Side-chain substitutions in a nanobody directed at a DUF1579 protein

The target is a DUF1579 domain-containing protein from Xanthomonadales: MRSFSRLAPVALCAFALFVGHATAGPRQAAANGLDAAAKAKLVGRHRLTLQWIGWSDLSAAGALTVEDRGGELRVSGEQIGRGDSEGDFVRVSGKIVSAANDGFVFEGKIVTRVSHIAGGAECERDGRFTFKTKGGRKYWRLQEMDNPCDSATDYVDIYFRGI

The starting nanobody, numbered sequentially and not by an antibody scheme, is: EVQLVESGGGLVQAGESLRLSCAASGSIFSADFVGWYRQPPGKQREGVAAIFSRDYIKYAESVKGRFAISKANAKNTVYLQMNSLRPEDTAVYYCKVGLSETEYWGQGTQVTVSS

Modelled complex:
Amino acid sequence: MRSFSRLAPVALCAFALFVGHATAGPRQAAANGLDAAAKAKLVGRHRLTLQWIGWSDLSAAGALTVEDRGGELRVSGEQIGRGDSEGDFVRVSGKIVSAANDGFVFEGKIVTRVSHIAGGAECERDGRFTFKTKGGRKYWRLQEMDNPCDSATDYVDIYFRGI
Amino acid sequence: EVQLVESGGGLVQAGESLRLSCAASGSIFSADFVGWYRQPPGKQREGVAAIFSRDYIKYAESVKGRFAISKANAKNTVYLQMNSLRPEDTAVYYCKVGLSETEYWGQGTQVTVSS
Repeated sequence: MRSFSRLAPVALCAFALFVGHATAGPRQAAANGLDAAAKAKLVGRHRLTLQWIGWSDLSAAGALTVEDRGGELRVSGEQIGRGDSEGDFVRVSGKIVSAANDGFVFEGKIVTRVSHIAGGAECERDGRFTFKTKGGRKYWRLQEMDNPCDSATDYVDIYFRGI
Repeated sequence: EVQLVESGGGLVQAGESLRLSCAASGSIFSADFVGWYRQPPGKQREGVAAIFSRDYIKYAESVKGRFAISKANAKNTVYLQMNSLRPEDTAVYYCKVGLSETEYWGQGTQVTVSS
């Protein structure tokens, strides 16, 4: 947003032309907290886990990618179960809409399927969700932990880049 | 910070039982995960038994019906009762505890089952 001082000619009946420009400055902190520092933490490839999946095989973490598409942080990721977790998954699709020092707000879908939860049916979260880190953790954890389809607590974790 | 110390390992004959203990130096009441893992000779570490949120318990297929995991929050201790032991159960056994600050591993205890 830019604004210009109007120049009015002092000469008699001369027309005064007013050109207003809104001055937009990069000095203004982003209201949603998605500044360059936040994007440096978030954009890239992350490990993704639902604690239920792959607990017995420590190499079975999934992947999640955050992409900066024209200022919008698009999120896509999944973990697919193998062996004891065959048929189980978590899928994440949406965008990061705000960030703070300890986490971010995600808007979109989180779909889980775990054989002992809701009879093995897919369970969808669709809306806004908070991911937060704490203490010595190396991940942000979904804060809306109660499974919406059954009596269970889901831990969905997005690991810091390079972890 | 929490330290985990496993004990109760040793050399036994096939068919015998052992009980492993994992003593935590701090409270495990709020743990979101407690589990036992093992590393057989020349193989990767693998999950054996775990207690998840709301005390849901899972076992590796190879140990179902023979092993039982439990925890005693008042004693800050996780247990693994191992019955009907087989030579293929030979491994270093580790406990893992997930707490709000981070995840912790013990240093392991050797279990050797001779035929």

All structures and outcomes described here are computed, and none is measured.

The first design makes Ser100Ile in CDR3, where serine has a backbone hydrogen bond with target Arg137. With this substitution applied, binding is predicted to be enhanced, and the design becomes the running best. Isoleucine keeps the bond and rests against target Lys134, probably favored by the nonpolar stretch of that lysine.

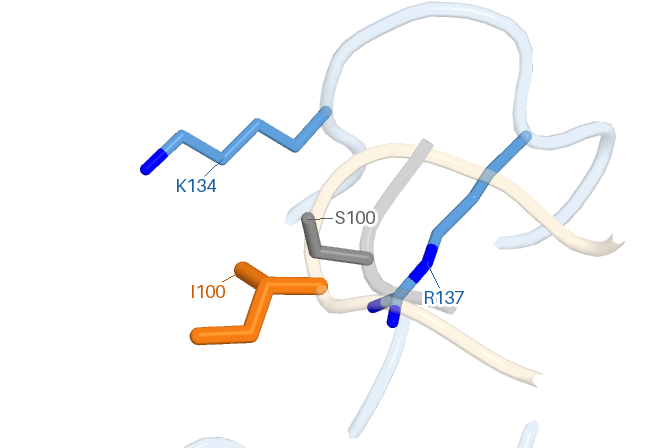
Ser100Ile beside target Lys134 and Arg137, with the old side chain gray, the new one orange and target residues blue. Only one of the repeated predictions is pictured each time, with dashes for its possible hydrogen bonds; some don't hold up in repeat predictions, and the text doesn't count them.

Tyr56Leu replaces a CDR2 ring lying against target Trp52 and His116. With leucine in place, modelled engagement is worse than for the running best. Leucine reaches both residues, which suggests that their rings prefer a flat aromatic partner to a branched one.

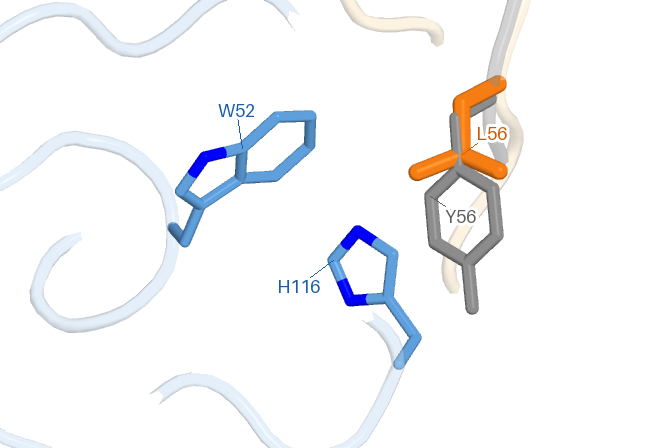
Tyr56Leu beside target Trp52 and His116.

Phe33Leu and Arg54Gly come together. In CDR1, Phe33 touches target Gln51; in CDR2, Arg54 forms a salt bridge with target Asp146, hydrogen-bonds to Ser151 and Thr153, and touches Ala152. The pair is predicted to fall far short of the running best. Leu33 still meets Gln51, but Gly54 holds no lasting contact, and binder Ser53 and Ile100 each lose an interaction. Removing arginine is a plausible cause, although neither substitution is isolated.

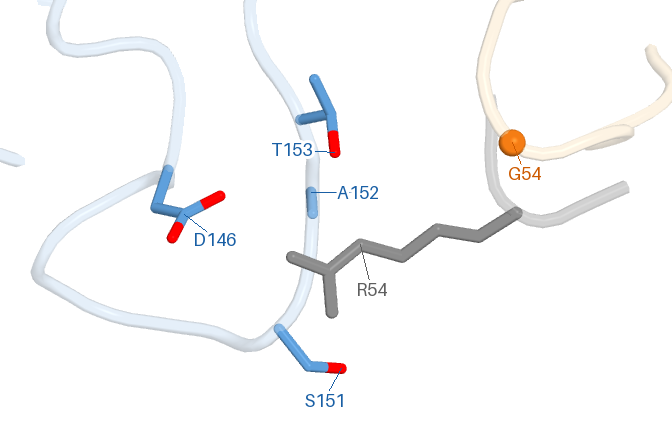
Arg54Gly beside target Asp146, Ser151, Ala152 and Thr153.

Glu101Asp shortens a CDR3 residue whose backbone bonds to that of target Gly136. Predicted binding is roughly maintained, and the running best keeps glutamate. Aspartate bonds to the backbones of both Gly136 and Arg137, interactions that presumably depend little on side-chain length.

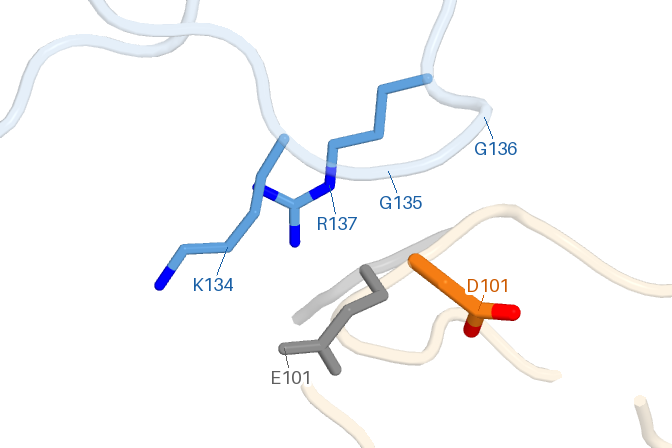
Glu101Asp beside the target loop from Lys134 to Arg137.

Arg54Gln alters the arginine that reaches target Asp146 and the loop from Ser151 to Thr153. With glutamine in place, the target is predicted to be engaged less well than by the running best. Glutamine only grazes the loop, the salt bridge disappears, and binder Ser53 no longer rests on Thr153. Arginine's reach and charge both appear useful.

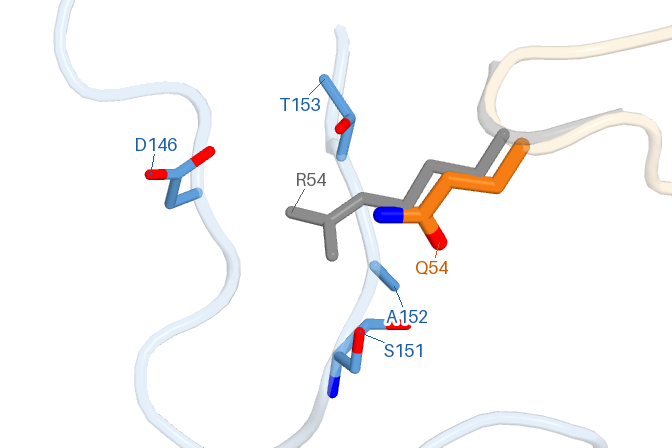
Arg54Gln beside target Asp146 and Ser151 to Thr153.

Lys58Tyr replaces a CDR2 lysine that lies along target Trp55 and hydrogen-bonds to the backbone of Trp52. In the computation, this design underperforms the running best by a wide margin. No reliable bound arrangement emerges, so contacts cannot explain the loss.

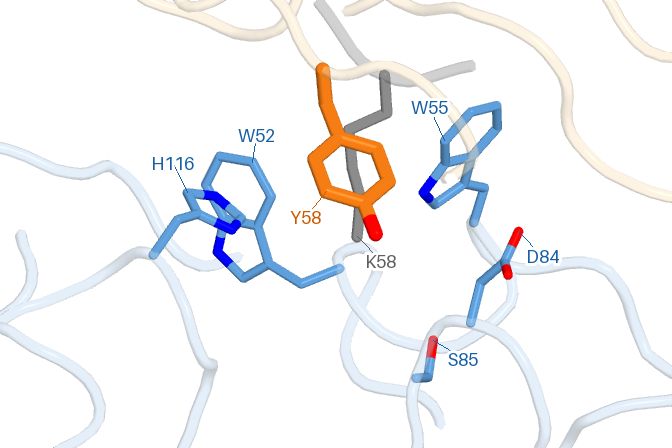
Lys58Tyr with target Trp52, Trp55 and Ser85.

Leu99Tyr changes a CDR3 residue that has a backbone hydrogen bond with target Arg137. With it applied, binding is expected to be reduced. Tyrosine merely brushes Arg137, and binder Ser53 loses its bond to the backbone of target Thr153, perhaps because the larger ring disturbs how the loops settle.

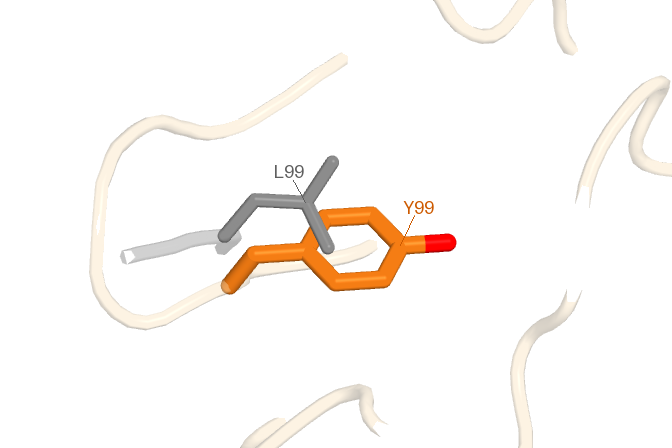
Leu99Tyr, with no target residue near enough to be drawn.

Glu101Lys reverses the charge of the residue whose backbone pairs with target Gly136. With lysine in place, modelled engagement is far worse than for the running best. The backbone bond moves to target Arg137. Since aspartate is tolerated here, repulsion from target Lys134 and Arg137 is a likely reason.

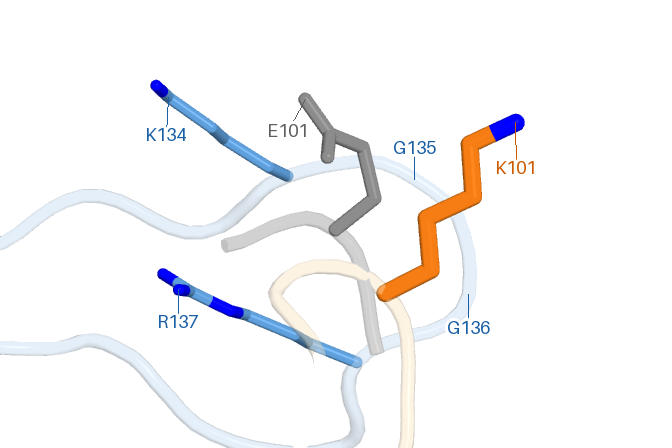
Glu101Lys beside target Lys134, Gly136 and Arg137.

Gly98Met is paired with Glu101Asp in CDR3, where glycine has no stable contact and glutamate bonds to target Gly136. The pair is predicted to underperform the running best greatly. Met98 meets target Tyr155, while Asp101 forms salt bridges with Arg137 and Arg141 and touches Met145. However, binder Asp32 trades its salt bridge with Arg141 for a hydrogen bond to Tyr155, and binder Tyr37 and Ser53 lose contacts. Because Glu101Asp alone is neutral, methionine's bulk is the likelier cause.

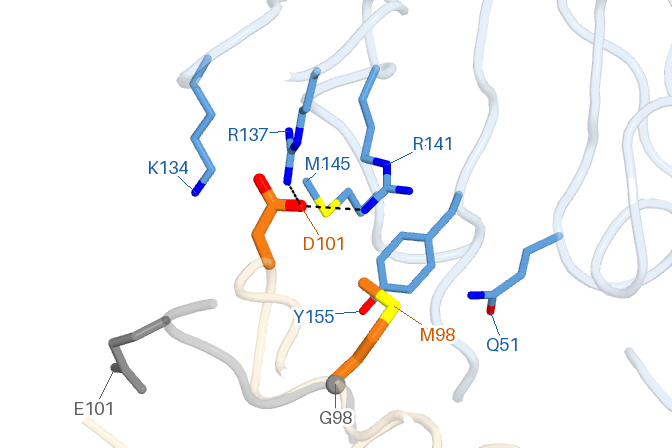
Gly98Met and Glu101Asp near target Arg137, Arg141, Met145 and Tyr155, with the old binder laid onto the new pose.

Phe33Tyr adds a hydroxyl to the ring touching target Gln51. With it applied, predicted binding is reduced. Tyrosine keeps that contact, leaving the loss unexplained, though a polar group may be costly to bury here.

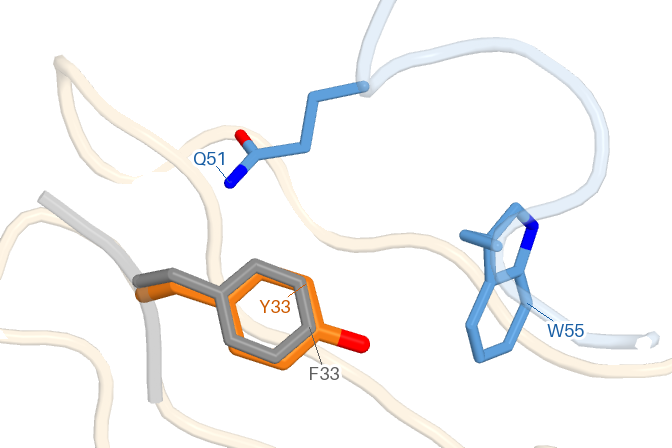
Phe33Tyr beside target Gln51 and Trp55.

Tyr56Asp puts a small acid in place of the ring against target Trp52 and His116. The target is predicted to be engaged much less well than by the running best. Aspartate retains only Trp52, and binder Ser53 loses its bond to target Thr153, although binder Lys58 gains packing against Trp52. A short, charged group probably covers these rings even less well than leucine.

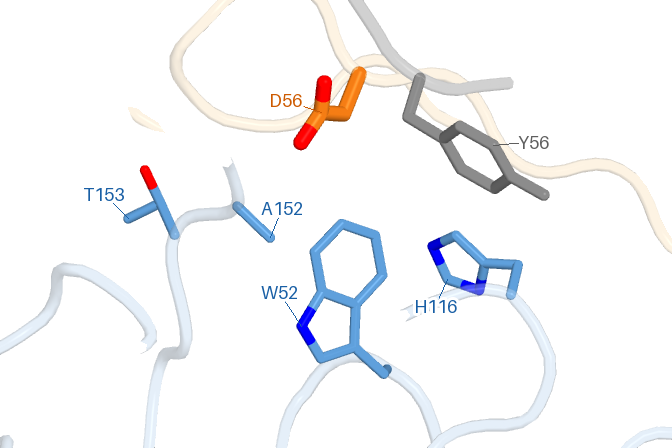
Tyr56Asp beside target Trp52, His116 and Thr153.

Lys58Thr shortens the lysine spanning target Trp55 and the Trp52 backbone. Its computed standing is below the running best. Threonine still touches Trp55 but loses the hydrogen bond, presumably for lack of reach.

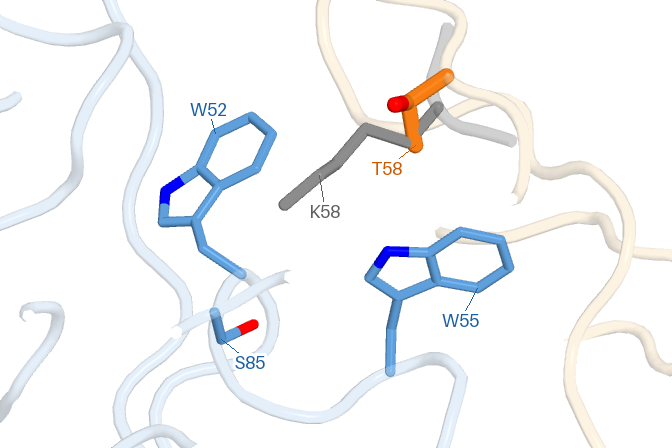
Lys58Thr beside target Trp52, Trp55 and Ser85.

Tyr59Arg accompanies Ile100Arg. Tyr59, in CDR2, skims target Trp55 and Asp84, while Ile100 contacts target Lys134 and Arg137. With both applied, predicted binding is enhanced, and this design becomes the running best. Arg59 stays peripheral, whereas Arg100 forms a salt bridge with target Asp146, lies against Met145 and makes backbone hydrogen bonds with Arg141 and Tyr155. The nanobody shifts, its Asp32 leaving Arg141 to bond with target Thr153 and Tyr155. These contacts point to Arg100, but neither substitution is tested alone.

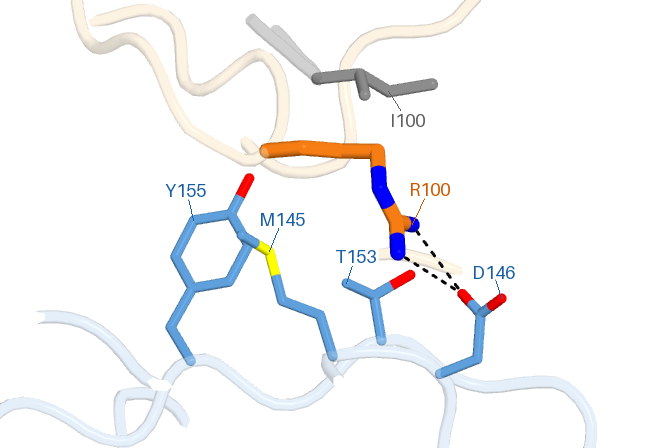
Ile100Arg near target Met145, Asp146 and Tyr155, with the old binder laid onto the new pose.

Ala50Lys enlarges a small CDR2 residue set against target Trp55. With lysine in place, modelled engagement is far poorer than for the running best. Lysine touches Trp55, but binder Phe33 and Tyr37 no longer pack against it. Alanine probably leaves the room this tryptophan needs among the binder's rings.

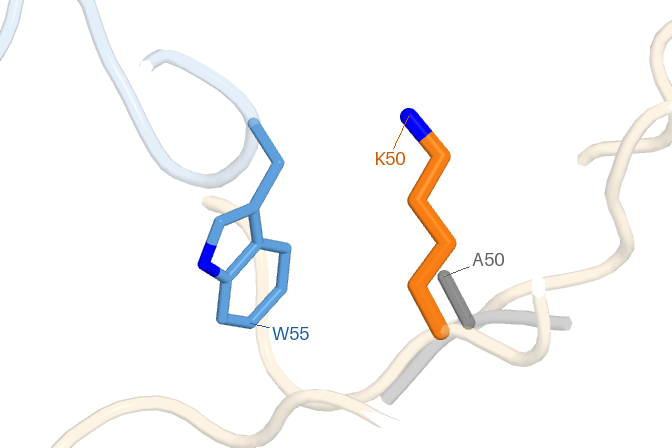
Ala50Lys beside target Trp55.

Arg54Trp replaces an arginine that now forms a salt bridge with target Asp150 and contacts Ser151 and Ala152. The design is predicted to trail the running best by a large margin. Tryptophan keeps only the contacts with Ser151, suggesting that bulk cannot replace a flexible positive side chain near these acidic residues.

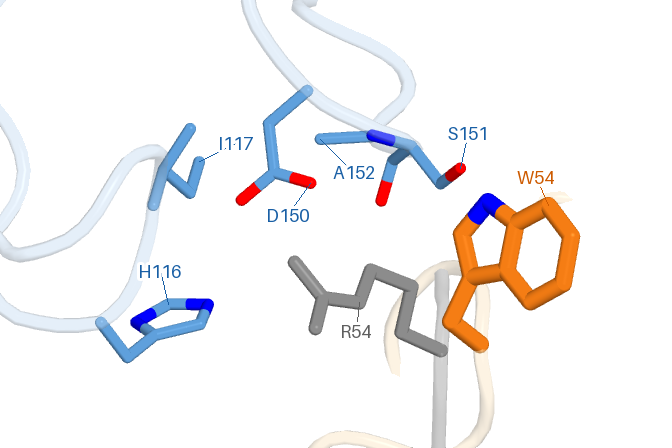
Arg54Trp beside target Asp150, Ser151 and Ala152.

Tyr56Leu returns in the shifted complex, where tyrosine still meets target Trp52 and His116. With it applied, binding is expected to be reduced. Leucine keeps both partners, but binder Ser53 and Arg54 lose their bonds to the target backbone, so the ring may also help position CDR2.

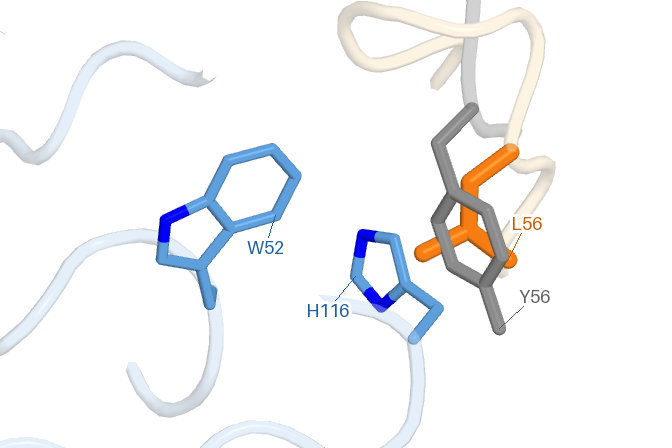
Tyr56Leu next to target Trp52 and His116.

Glu103Asp shortens a CDR3 acid that hydrogen-bonds to target Tyr139 and forms a salt bridge with Arg141. With aspartate in place, the target is predicted to be engaged better than by the running best, and the substitution is carried forward. Both interactions persist, and binder Glu101 gains a salt bridge with target Arg137. The shorter side chain may hold the same partners while giving up less flexibility.

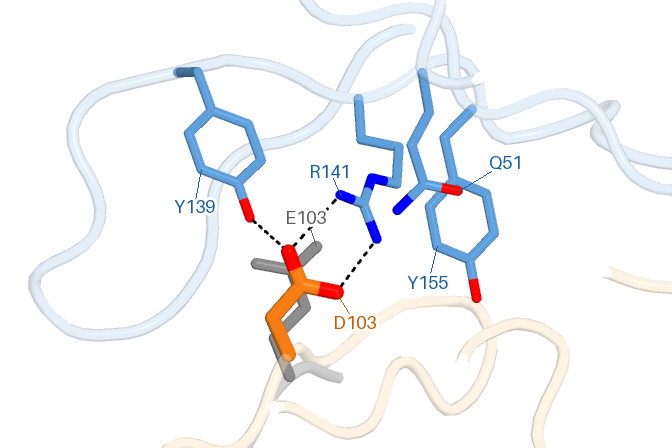
Glu103Asp beside target Tyr139, Arg141 and Tyr155.

Tyr56Leu is combined with Glu101Gln. Tyr56 meets target Trp52 and His116, while Glu101 contacts target Lys134, Arg137 and Gln143. The pair is predicted to underperform the running best. Leu56 keeps its partners, and Gln101 retains its hydrogen bonds but loses the salt bridge and the Lys134 contact. Since Tyr56Leu is unfavorable alone, glutamine's share is uncertain.

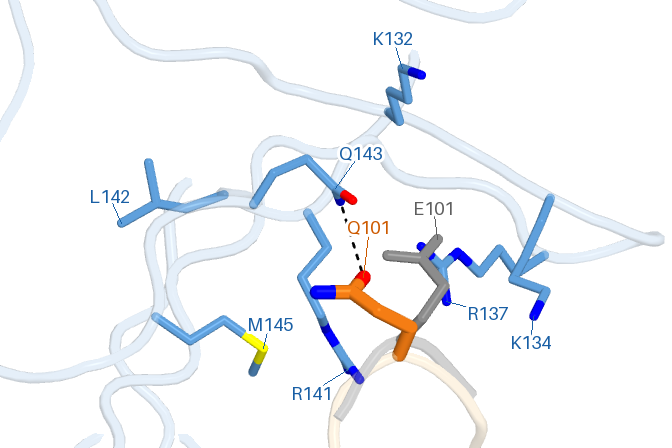
Glu101Gln beside target Lys134, Arg137 and Gln143.

The best design overall carries Tyr59Arg, Ser100Arg and Glu103Asp. Its interface is modelled with confidence, and it is predicted to bind far better than the starting nanobody. Its sequence is: EVQLVESGGGLVQAGESLRLSCAASGSIFSADFVGWYRQPPGKQREGVAAIFSRDYIKRAESVKGRFAISKANAKNTVYLQMNSLRPEDTAVYYCKVGLRETDYWGQGTQVTVSS

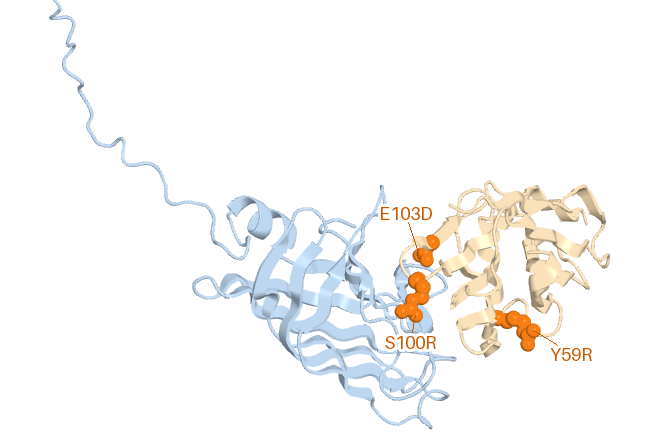
The whole final complex, with the target pale blue, the binder pale orange and side chains that differ from the start as orange spheres.

On this target, the predictions favor a binder that surrounds target Trp52 and Trp55 with the aromatic residues Phe33, Tyr37, Phe52 and Tyr56, together with a small Ala50 and a Lys58 long enough to reach the target backbone. They also favor matched charges: arginines at binder positions 54 and 100 near the loop bearing target Asp146 and Asp150, an acid at 101 facing target Lys134 and Arg137, and aspartate at 103 against target Tyr139 and Arg141. Binder Asp32 adds hydrogen bonds to target Thr153 and Tyr155, while the value of binder Arg59 is unresolved.

Within the binder, the predictions disfavor lysine at 50 or 101, tyrosine at 33 or 99, probably bulk at 98, and every replacement tried for Arg54, Tyr56 or Lys58. Several of those replacements still touch the same target residues, so shape, charge and effects on neighboring residues appear to matter beyond contact alone.